Client: The target is an archaeal Mut7-C RNAse domain-containing protein.

Target sequence: MLGKLARWLRILGYSTIYDPKLNDDGLIEKGKEGWILLTSDEELSGRAFRDGVKVIKIEHGDITSQLIQVFKTLNLTPKPEEARCSLCNGLLVEIDIDEAEKKGYNIPPTVQTVWKCVECGHLYWKGSHWDNINRVVREINSRLVRSDS

Starting minibinder: MVLRPDPEARRLRRALLANPSLSLAEKERALRIFRRVYRRVLEPTGSEAAFRRALEEEFGDDFRFFFPQ

Computed backbone of the complex, before any changes:
């Protein structure tokens, strides 16, 4: 299931379209437009390869291993400072905390910075989930460096 | 699913959001223009060159002020 992978790629800074309405033909068309196809489907992966579409056949496994596969194949690194909205792929902008509280959100008093998705309005801040993201980033970076040699 | 690294668009977005000369409101306004151009030009064509040109046209003479190196 690649929905979790799409959310993580957005969190780590990369524009990702995950649309269940796109069938295989639609995905191949996106590939011909220069998008990189990510799929766990053997048949679609084979078709993409034959059609000259850049494709990564995502191996089954934990999310960190899948992220590493993507980053190694594409020679990318995680960029959580450039995160996009995990829900809709929209861009994030920092907002005044007073603005967030006017919308009725209960912002923890320890939070210093809040971001908002310009598309869907979802709010983000650095909490315990951020610690998990940092741990995943550190693991990815460690394993990318070692594989480089 | 599909992914595109978009290194130039990402660099431009980072420059905008890190720009110390802009207020948060200015950054949000500029980012909404950025998003509109991104969806209109970059997403359907894949051309970062066309995207940059369209973005330069939207900001005109102010482009370098909003998107410093």
């Amino acid at each position: 299931m690649l929905g979790k992978l799409a959310r993580w790629l957005r969190i780590l800074g990369y524009s990702t379209i995950y649309d269940p309405k796109l069938n295989d033909d639609g995905l191949i068309e996106k590939g011909k437009e220069g998008w990189i196809l990510l799929t766990s489907d053997e048949e679609l992966s084979g078709r993409a390869f034959r059609d000259g579409v850049k494709v990564i056949k995502i191996e089954h496994g934990d999310i960190t291993s899948q992220l590493i596969q993507v980053f190694k194949t594409l020679n990318l690194t995680p960029k959580p400072e450039e995160a996009r909205c995990s829900l809709c792929n929209g861009l994030l902008v920092e907002i005044d905390i007073d603005e967030a509280e006017k919308k009725g959100y209960n912002i923890p008093p320890t939070v210093q910075t809040v971001w908002k998705c310009v598309e869907c309005g979802h709010l983000y801040w650095k909490g315990s989930h951020w610690d998990n993201i940092n741990r995943v980033v550190r693991e990815i970076n460690s394993r990318l460096v070692r594989s480089d040699s | 699913m599909v992914l595109r690294p978009d290194p130039e668009a990402r660099r431009l977005r980072r420059a905008l959001l890190a720009n110390p000369s802009l207020s948060l409101a200015e950054k949000e306004r500029a980012l909404r223009i950025f998003r509109r151009v991104y969806r209109r030009v970059l997403e359907p064509t894949g051309s970062e060159a066309a995207f940059r040109r369209a973005l330069e046209e939207e900001f005109g003479d102010d482009f370098r002020f909003f998107f410093p190196q």

Consultant: All structures and binding outcomes here are a model's in silico predictions, not measurements.

Client: What do M1P and R35H do together?

Consultant: Binder Met1 lies against target Leu2, Leu5, Ala6, Thr16, Tyr18 and Leu38, while Arg35, in helix 2, forms a salt bridge with target Glu119. Predicted binding is greatly improved, and this design becomes the template. Pro1 keeps a backbone hydrogen bond to target Leu38. His35 hydrogen-bonds to target Glu119 and settles against Gly90, Leu91 and Val118, perhaps a snugger fit, though this design cannot separate the swaps.

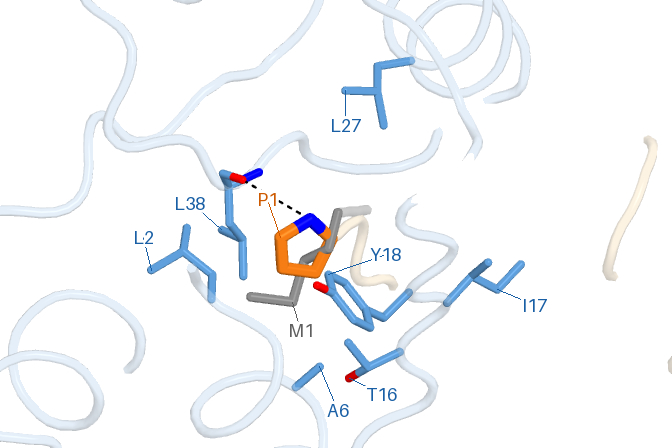
M1P near target Leu2, Ala6, Tyr18 and Leu38, with the old side chain gray, the new orange and target residues blue. In every panel, a dashed line is a polar contact in that particular model; the text follows the consensus of the predictions, so the two can differ.

Client: And E43V?

Consultant: Glu43, in helix 2, touches target Ile17 and Trp35. The swap is expected to enhance affinity and is carried forward. Val43 retains the packing and backbone hydrogen bond with Trp35, and a small nonpolar side chain may suit that aromatic neighbor better than a charge.

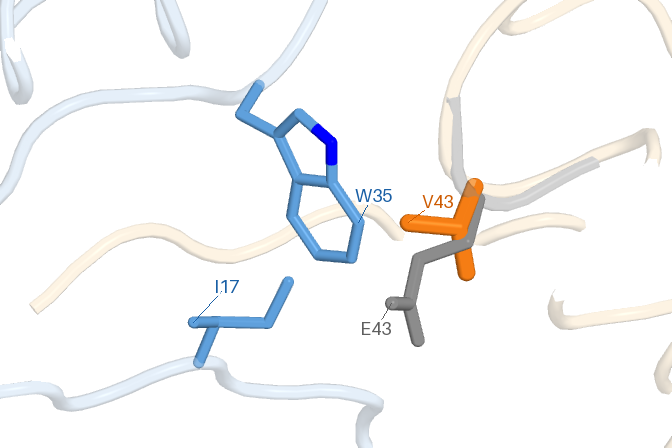
E43V beside target Ile17 and Trp35.

Client: What if P1M restores the methionine?

Consultant: Pro1 opens the binder's strand, against target Leu2, Ala6, Tyr18 and Leu38. Predicted binding is essentially unchanged, so proline stays. Methionine regains target Leu5 and Thr16 without benefit, which suggests that R35H supplies most of the earlier gain.

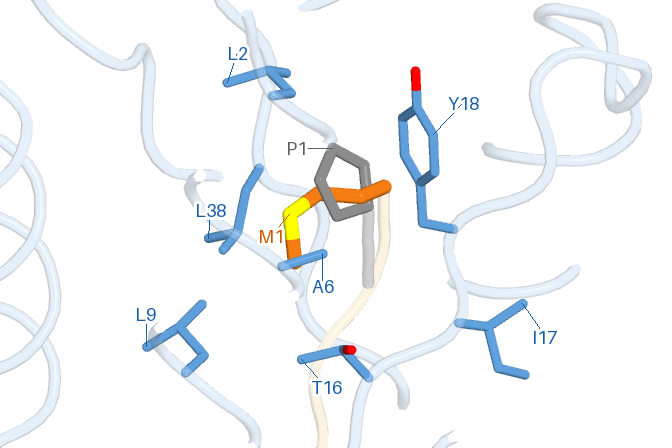
P1M among target Leu2, Ala6, Thr16, Tyr18 and Leu38.

Client: How about R13Y with G46Y?

Consultant: Arg13, in helix 1, pairs with target Glu82 and touches Leu91, close to the like charge of Arg84. Loop residue Gly46 grazes target Glu33. This design underperforms badly in silico. It has no reliable modelled arrangement on the target, so contacts cannot say which swap is responsible.

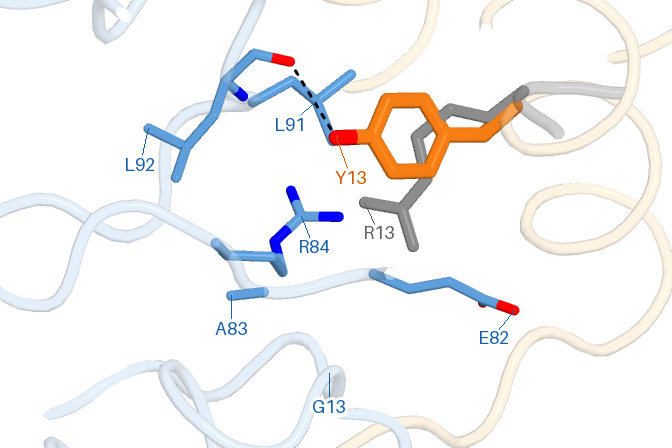
R13Y near target Glu82, Arg84 and Leu91.

Client: What comes of E28V and V43Y?

Consultant: In helix 2, Glu28 touches target Val93 and forms a salt bridge with Lys116, while Val43 rests on target Trp35. The pair is computed to be strongly unfavorable. Val28 keeps the packing but loses the bridge, and Tyr43 adds target Ile17 and a hydrogen bond to Asn89. Either the lost charge pair or tyrosine's bulk could be the cost.

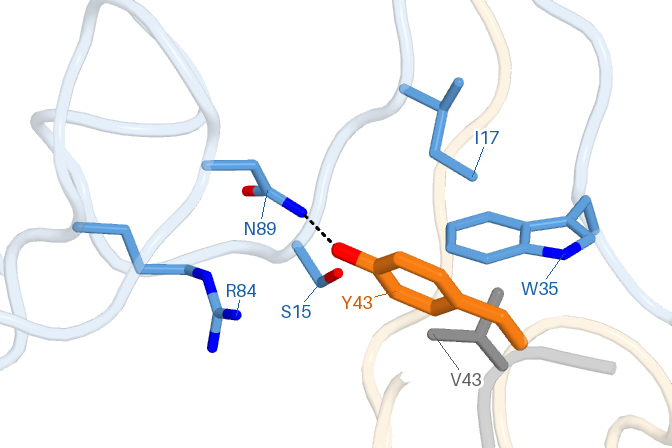
V43Y with target Ile17, Trp35 and Asn89.

Client: And L3Y with G46P?

Consultant: Strand residue Leu3 contacts target Leu9 and Tyr14 and pairs with the backbone of Ile36. Gly46 sits at the edge of target Glu33. Predicted binding is sharply reduced, and the binder's placement becomes uncertain. Tyrosine might crowd the strand, or proline might strain the loop, but neither is tested alone.

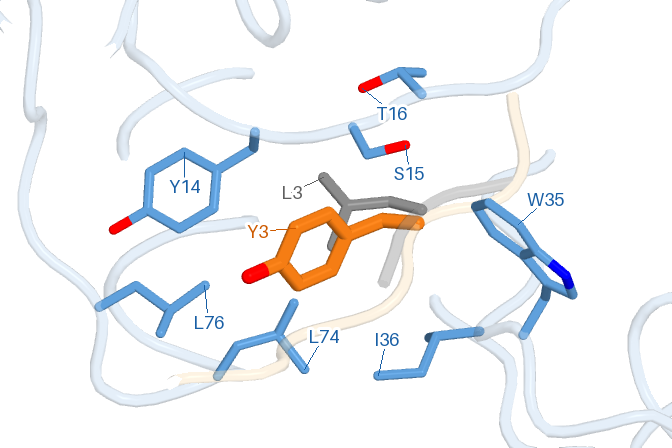
L3Y near target Tyr14, Ile36 and Leu74.

Client: What does L24V do?

Consultant: Leu24, early in helix 2, leans on target Glu94 and Ile95. The swap is predicted to be very harmful. Val24 reaches only Ile95, and binder Leu31 loses target Val118. Leucine's extra length may help seat the helix, and valine is also generally a poorer helix former.

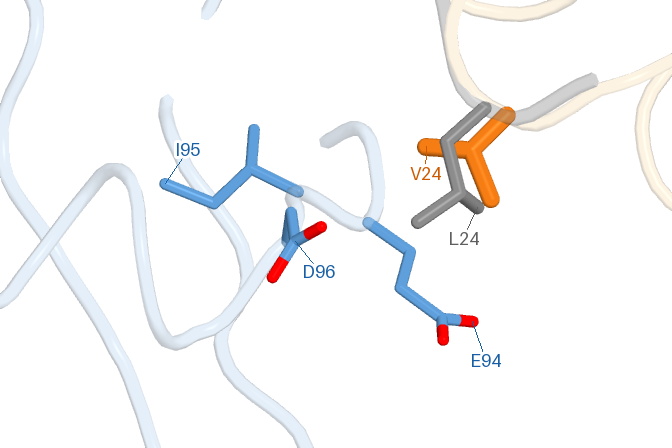
L24V beside target Glu94, Ile95 and Asp96.

Client: How does R4N fare?

Consultant: Arg4, just past the strand, touches target Trp35 and hydrogen-bonds to the backbones of Ser15 and Glu33. This design outperforms the template in silico and replaces it. Asn4 gives up Glu33 but keeps the others. Binder Pro5 now meets target Ile36, and binder Asp6 gains a salt bridge to target Arg84, so the smaller residue may let the loop settle better.

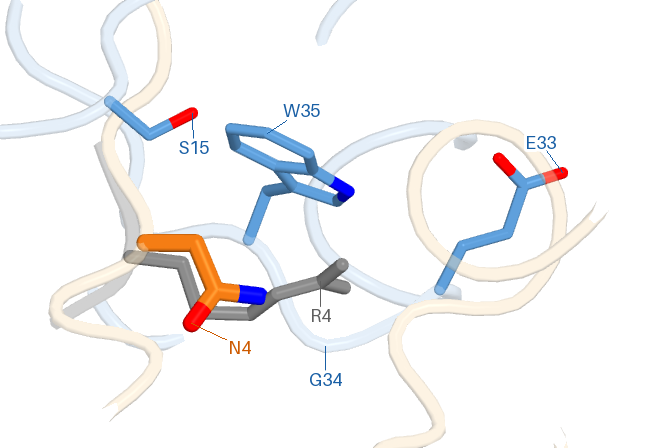
R4N with target Ser15, Glu33 and Trp35.

Client: What about L42R?

Consultant: Leu42, in helix 2, only brushes target Trp35. The swap is expected to reduce affinity. Arg42 makes equally little contact, but the bridge from binder Asp6 to target Arg84 disappears, as does binder Pro5's contact with target Ile36. The cost may therefore be indirect, despite some new contacts along the strand.

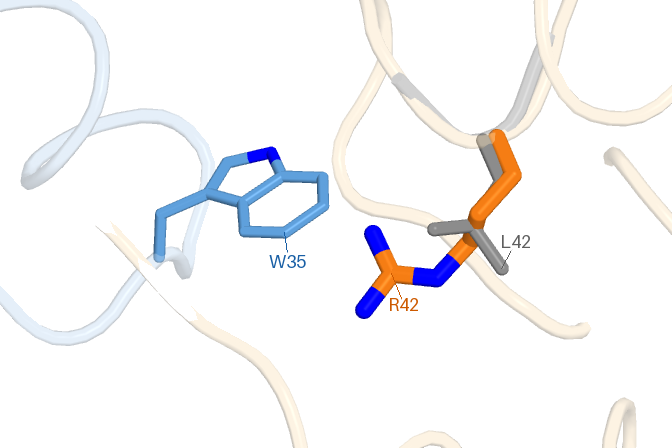
L42R beside target Trp35.

Client: And R32V?

Consultant: Arg32, in helix 2, touches target Val118 and hydrogen-bonds to its backbone, near the positive Lys116. The swap is predicted to be harmless, though it is not adopted. Val32 keeps the packing, and relief from charge repulsion may offset the lost hydrogen bond.

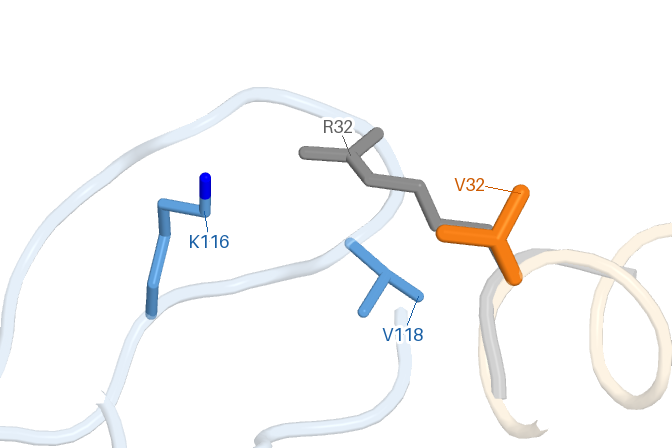
R32V near target Lys116 and Val118.

Client: What happens with D6Y and Y38F?

Consultant: Loop residue Asp6 pairs with target Arg84, and Tyr38, in helix 2, hydrogen-bonds to target Ser15. Together the swaps are computed to be highly unfavorable, and no dependable complex emerges. One removes a charge and the other a hydroxyl, so losing either polar link could matter.

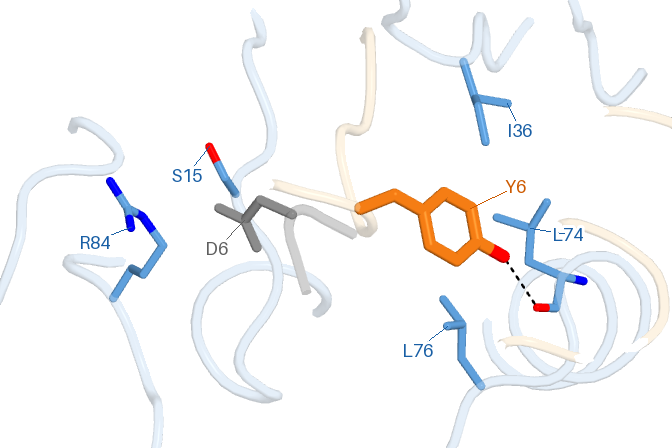
D6Y near target Ser15, Leu76 and Arg84.

Client: How about L3M with L24P?

Consultant: Leu3 now contacts target Leu9 and Leu38, and Leu24 lies on target Glu94 and Ile95. Predicted binding is reduced. Met3 trades Leu38 for target Tyr14, Val70 and Leu74, while Pro24 makes no lasting contact. That loss fits the valine result at position 24, although methionine may contribute too.

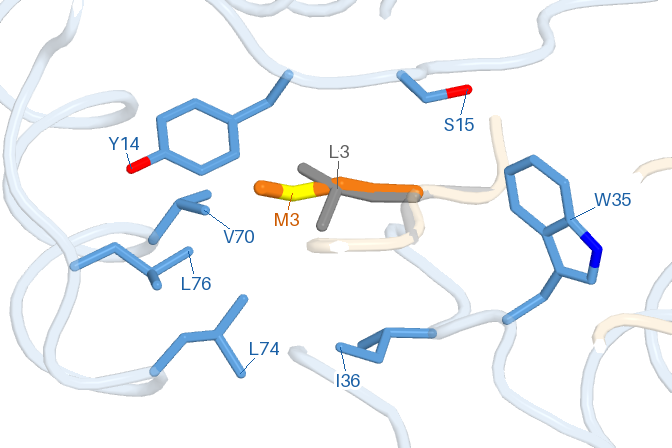
L3M among target Tyr14, Ile36, Val70 and Leu74.

Client: What does P1S do?

Consultant: Pro1 still covers target Leu2, Ala6, Tyr18 and Leu38. The swap is computed to be about neutral, and the template keeps proline. Ser1 sheds the packing but holds the backbone hydrogen bond to Leu38. Methionine, proline and serine all make that bond, so the backbone probably matters more than the side chain here.

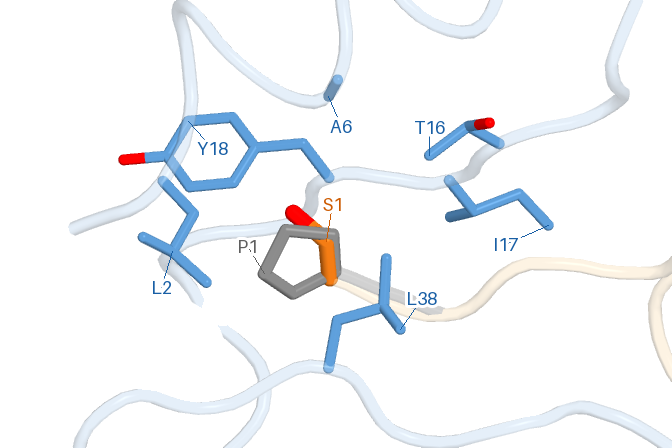
P1S near target Leu2, Ala6, Tyr18 and Leu38.

Client: And R13Y by itself?

Consultant: Arg13 rests on target Leu91, close to Arg84. This design underperforms in silico. Tyr13 keeps Leu91 and adds a hydrogen bond to the backbone of target Leu92, but binder Asp6 loses its bridge to Arg84. That loss may outweigh both the new bond and the removal of a like charge.

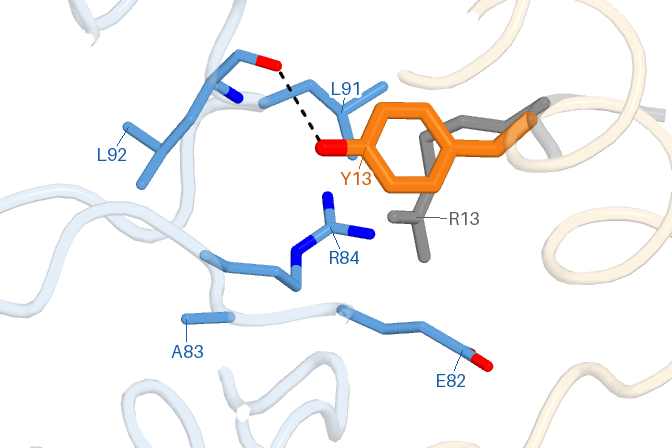
R13Y with target Arg84, Leu91 and Leu92.

Client: What about R10K?

Consultant: Arg10, in helix 1, forms a salt bridge with target Glu82, hydrogen-bonds to the backbone of Gly13 and touches Tyr14 and Lys79. Predicted binding is about the same, and arginine stays. Lys10 loses some packing but preserves both polar links, so either positive side chain appears to serve.

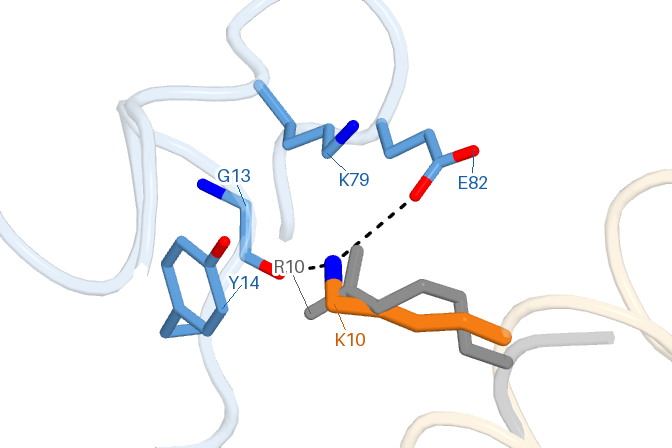
R10K among target Gly13, Tyr14, Lys79 and Glu82.

Client: How does Y38Q fare?

Consultant: Tyr38 supplies helix 2's hydrogen bond to target Ser15. The swap is expected to reduce affinity greatly, and it leaves no trustworthy structure to inspect. Glutamine can also hydrogen-bond, so tyrosine's reach or rigid ring may be what this position needs.

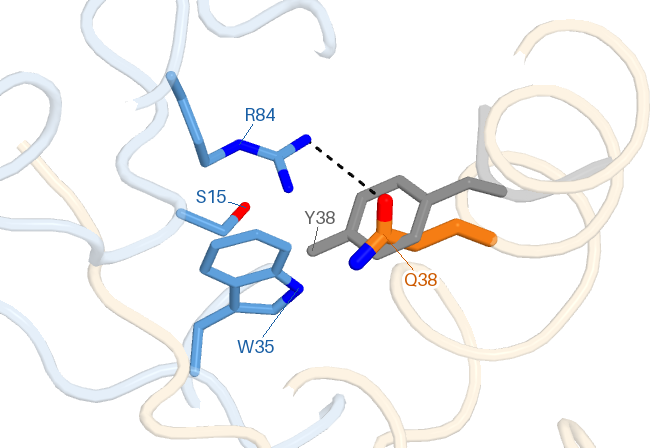
Y38Q near target Ser15, Trp35 and Arg84.

Client: And R14Q?

Consultant: Arg14, in helix 1, also forms a salt bridge with target Glu82. The design performs much like the template in silico and is not carried forward. Gln14 simply touches Glu82. The bridge may be dispensable because binder Arg10 already pairs with that residue.

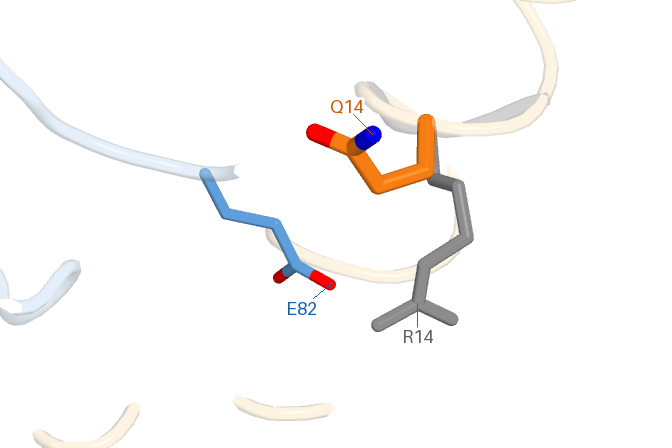
R14Q beside target Glu82.

Client: What do L3I and R39H do together?

Consultant: Leu3 sits against target Leu9 and Leu38, while Arg39, in helix 2, forms a salt bridge with target Glu119. The combination is predicted to be very harmful. Ile3 adds packing with target Tyr14 and Ile36, and His39 turns from Glu119 to target Ser15 and Trp35. Binder Asp6 also loses target Arg84. The missing salt bridges are a plausible cause, but neither swap is isolated.

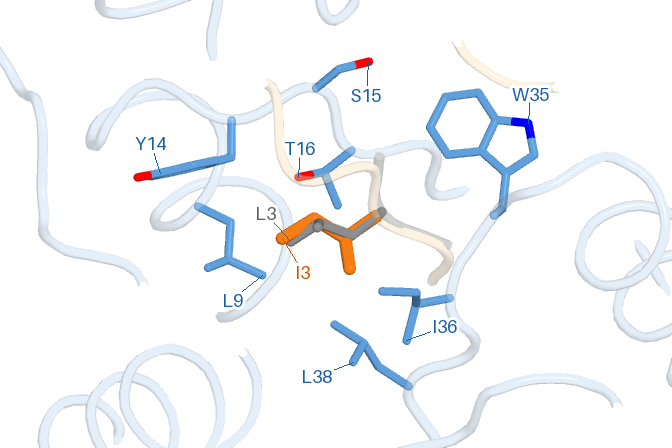
L3I among target Leu9, Tyr14, Ile36 and Leu38.

Client: Which design is best overall?

Consultant: It is the template carrying M1P, R4N, R35H and E43V. Its predicted binding is greatly improved over the start, and its interface is modelled with confidence.

Final sequence: PVLNPDPEARRLRRALLANPSLSLAEKERALRIFHRVYRRVLVPTGSEAAFRRALEEEFGDDFRFFFPQ

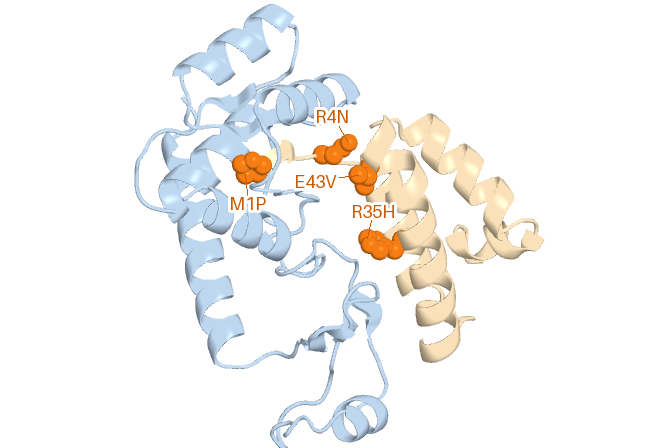
The final complex, with the target pale blue, the binder pale orange and side chains that differ from the start as orange spheres.

Client: What does this target want from a binder?

Consultant: The predictions favor an opening segment, binder positions 1 to 4, that pairs backbone to backbone with target Leu38, Ile17, Ile36 and Ser15. Position 1 is tolerant, Val2 and Leu3 provide nonpolar packing, and asparagine is preferred to arginine at 4. Binder Asp6's bridge to target Arg84 looks worth preserving, though the evidence is indirect. In helix 1, the predictions support a positive residue at 10 facing target Glu82, and arginine over tyrosine at 13.

In helix 2, they favor leucine at 24 against target Glu94 and Ile95, tyrosine at 38 reaching target Ser15, valine at 43 beside target Trp35, and probably histidine at 35 against target Leu91 and Val118. Binder positions 14 and 32 can each lose their charge at little predicted cost.

The predictions argue against shortening Leu24, replacing Tyr38 with glutamine, or putting arginine at 42. Keeping the salt bridges of binder Glu28 and Arg39 also seems prudent, although those residues change only in paired swaps.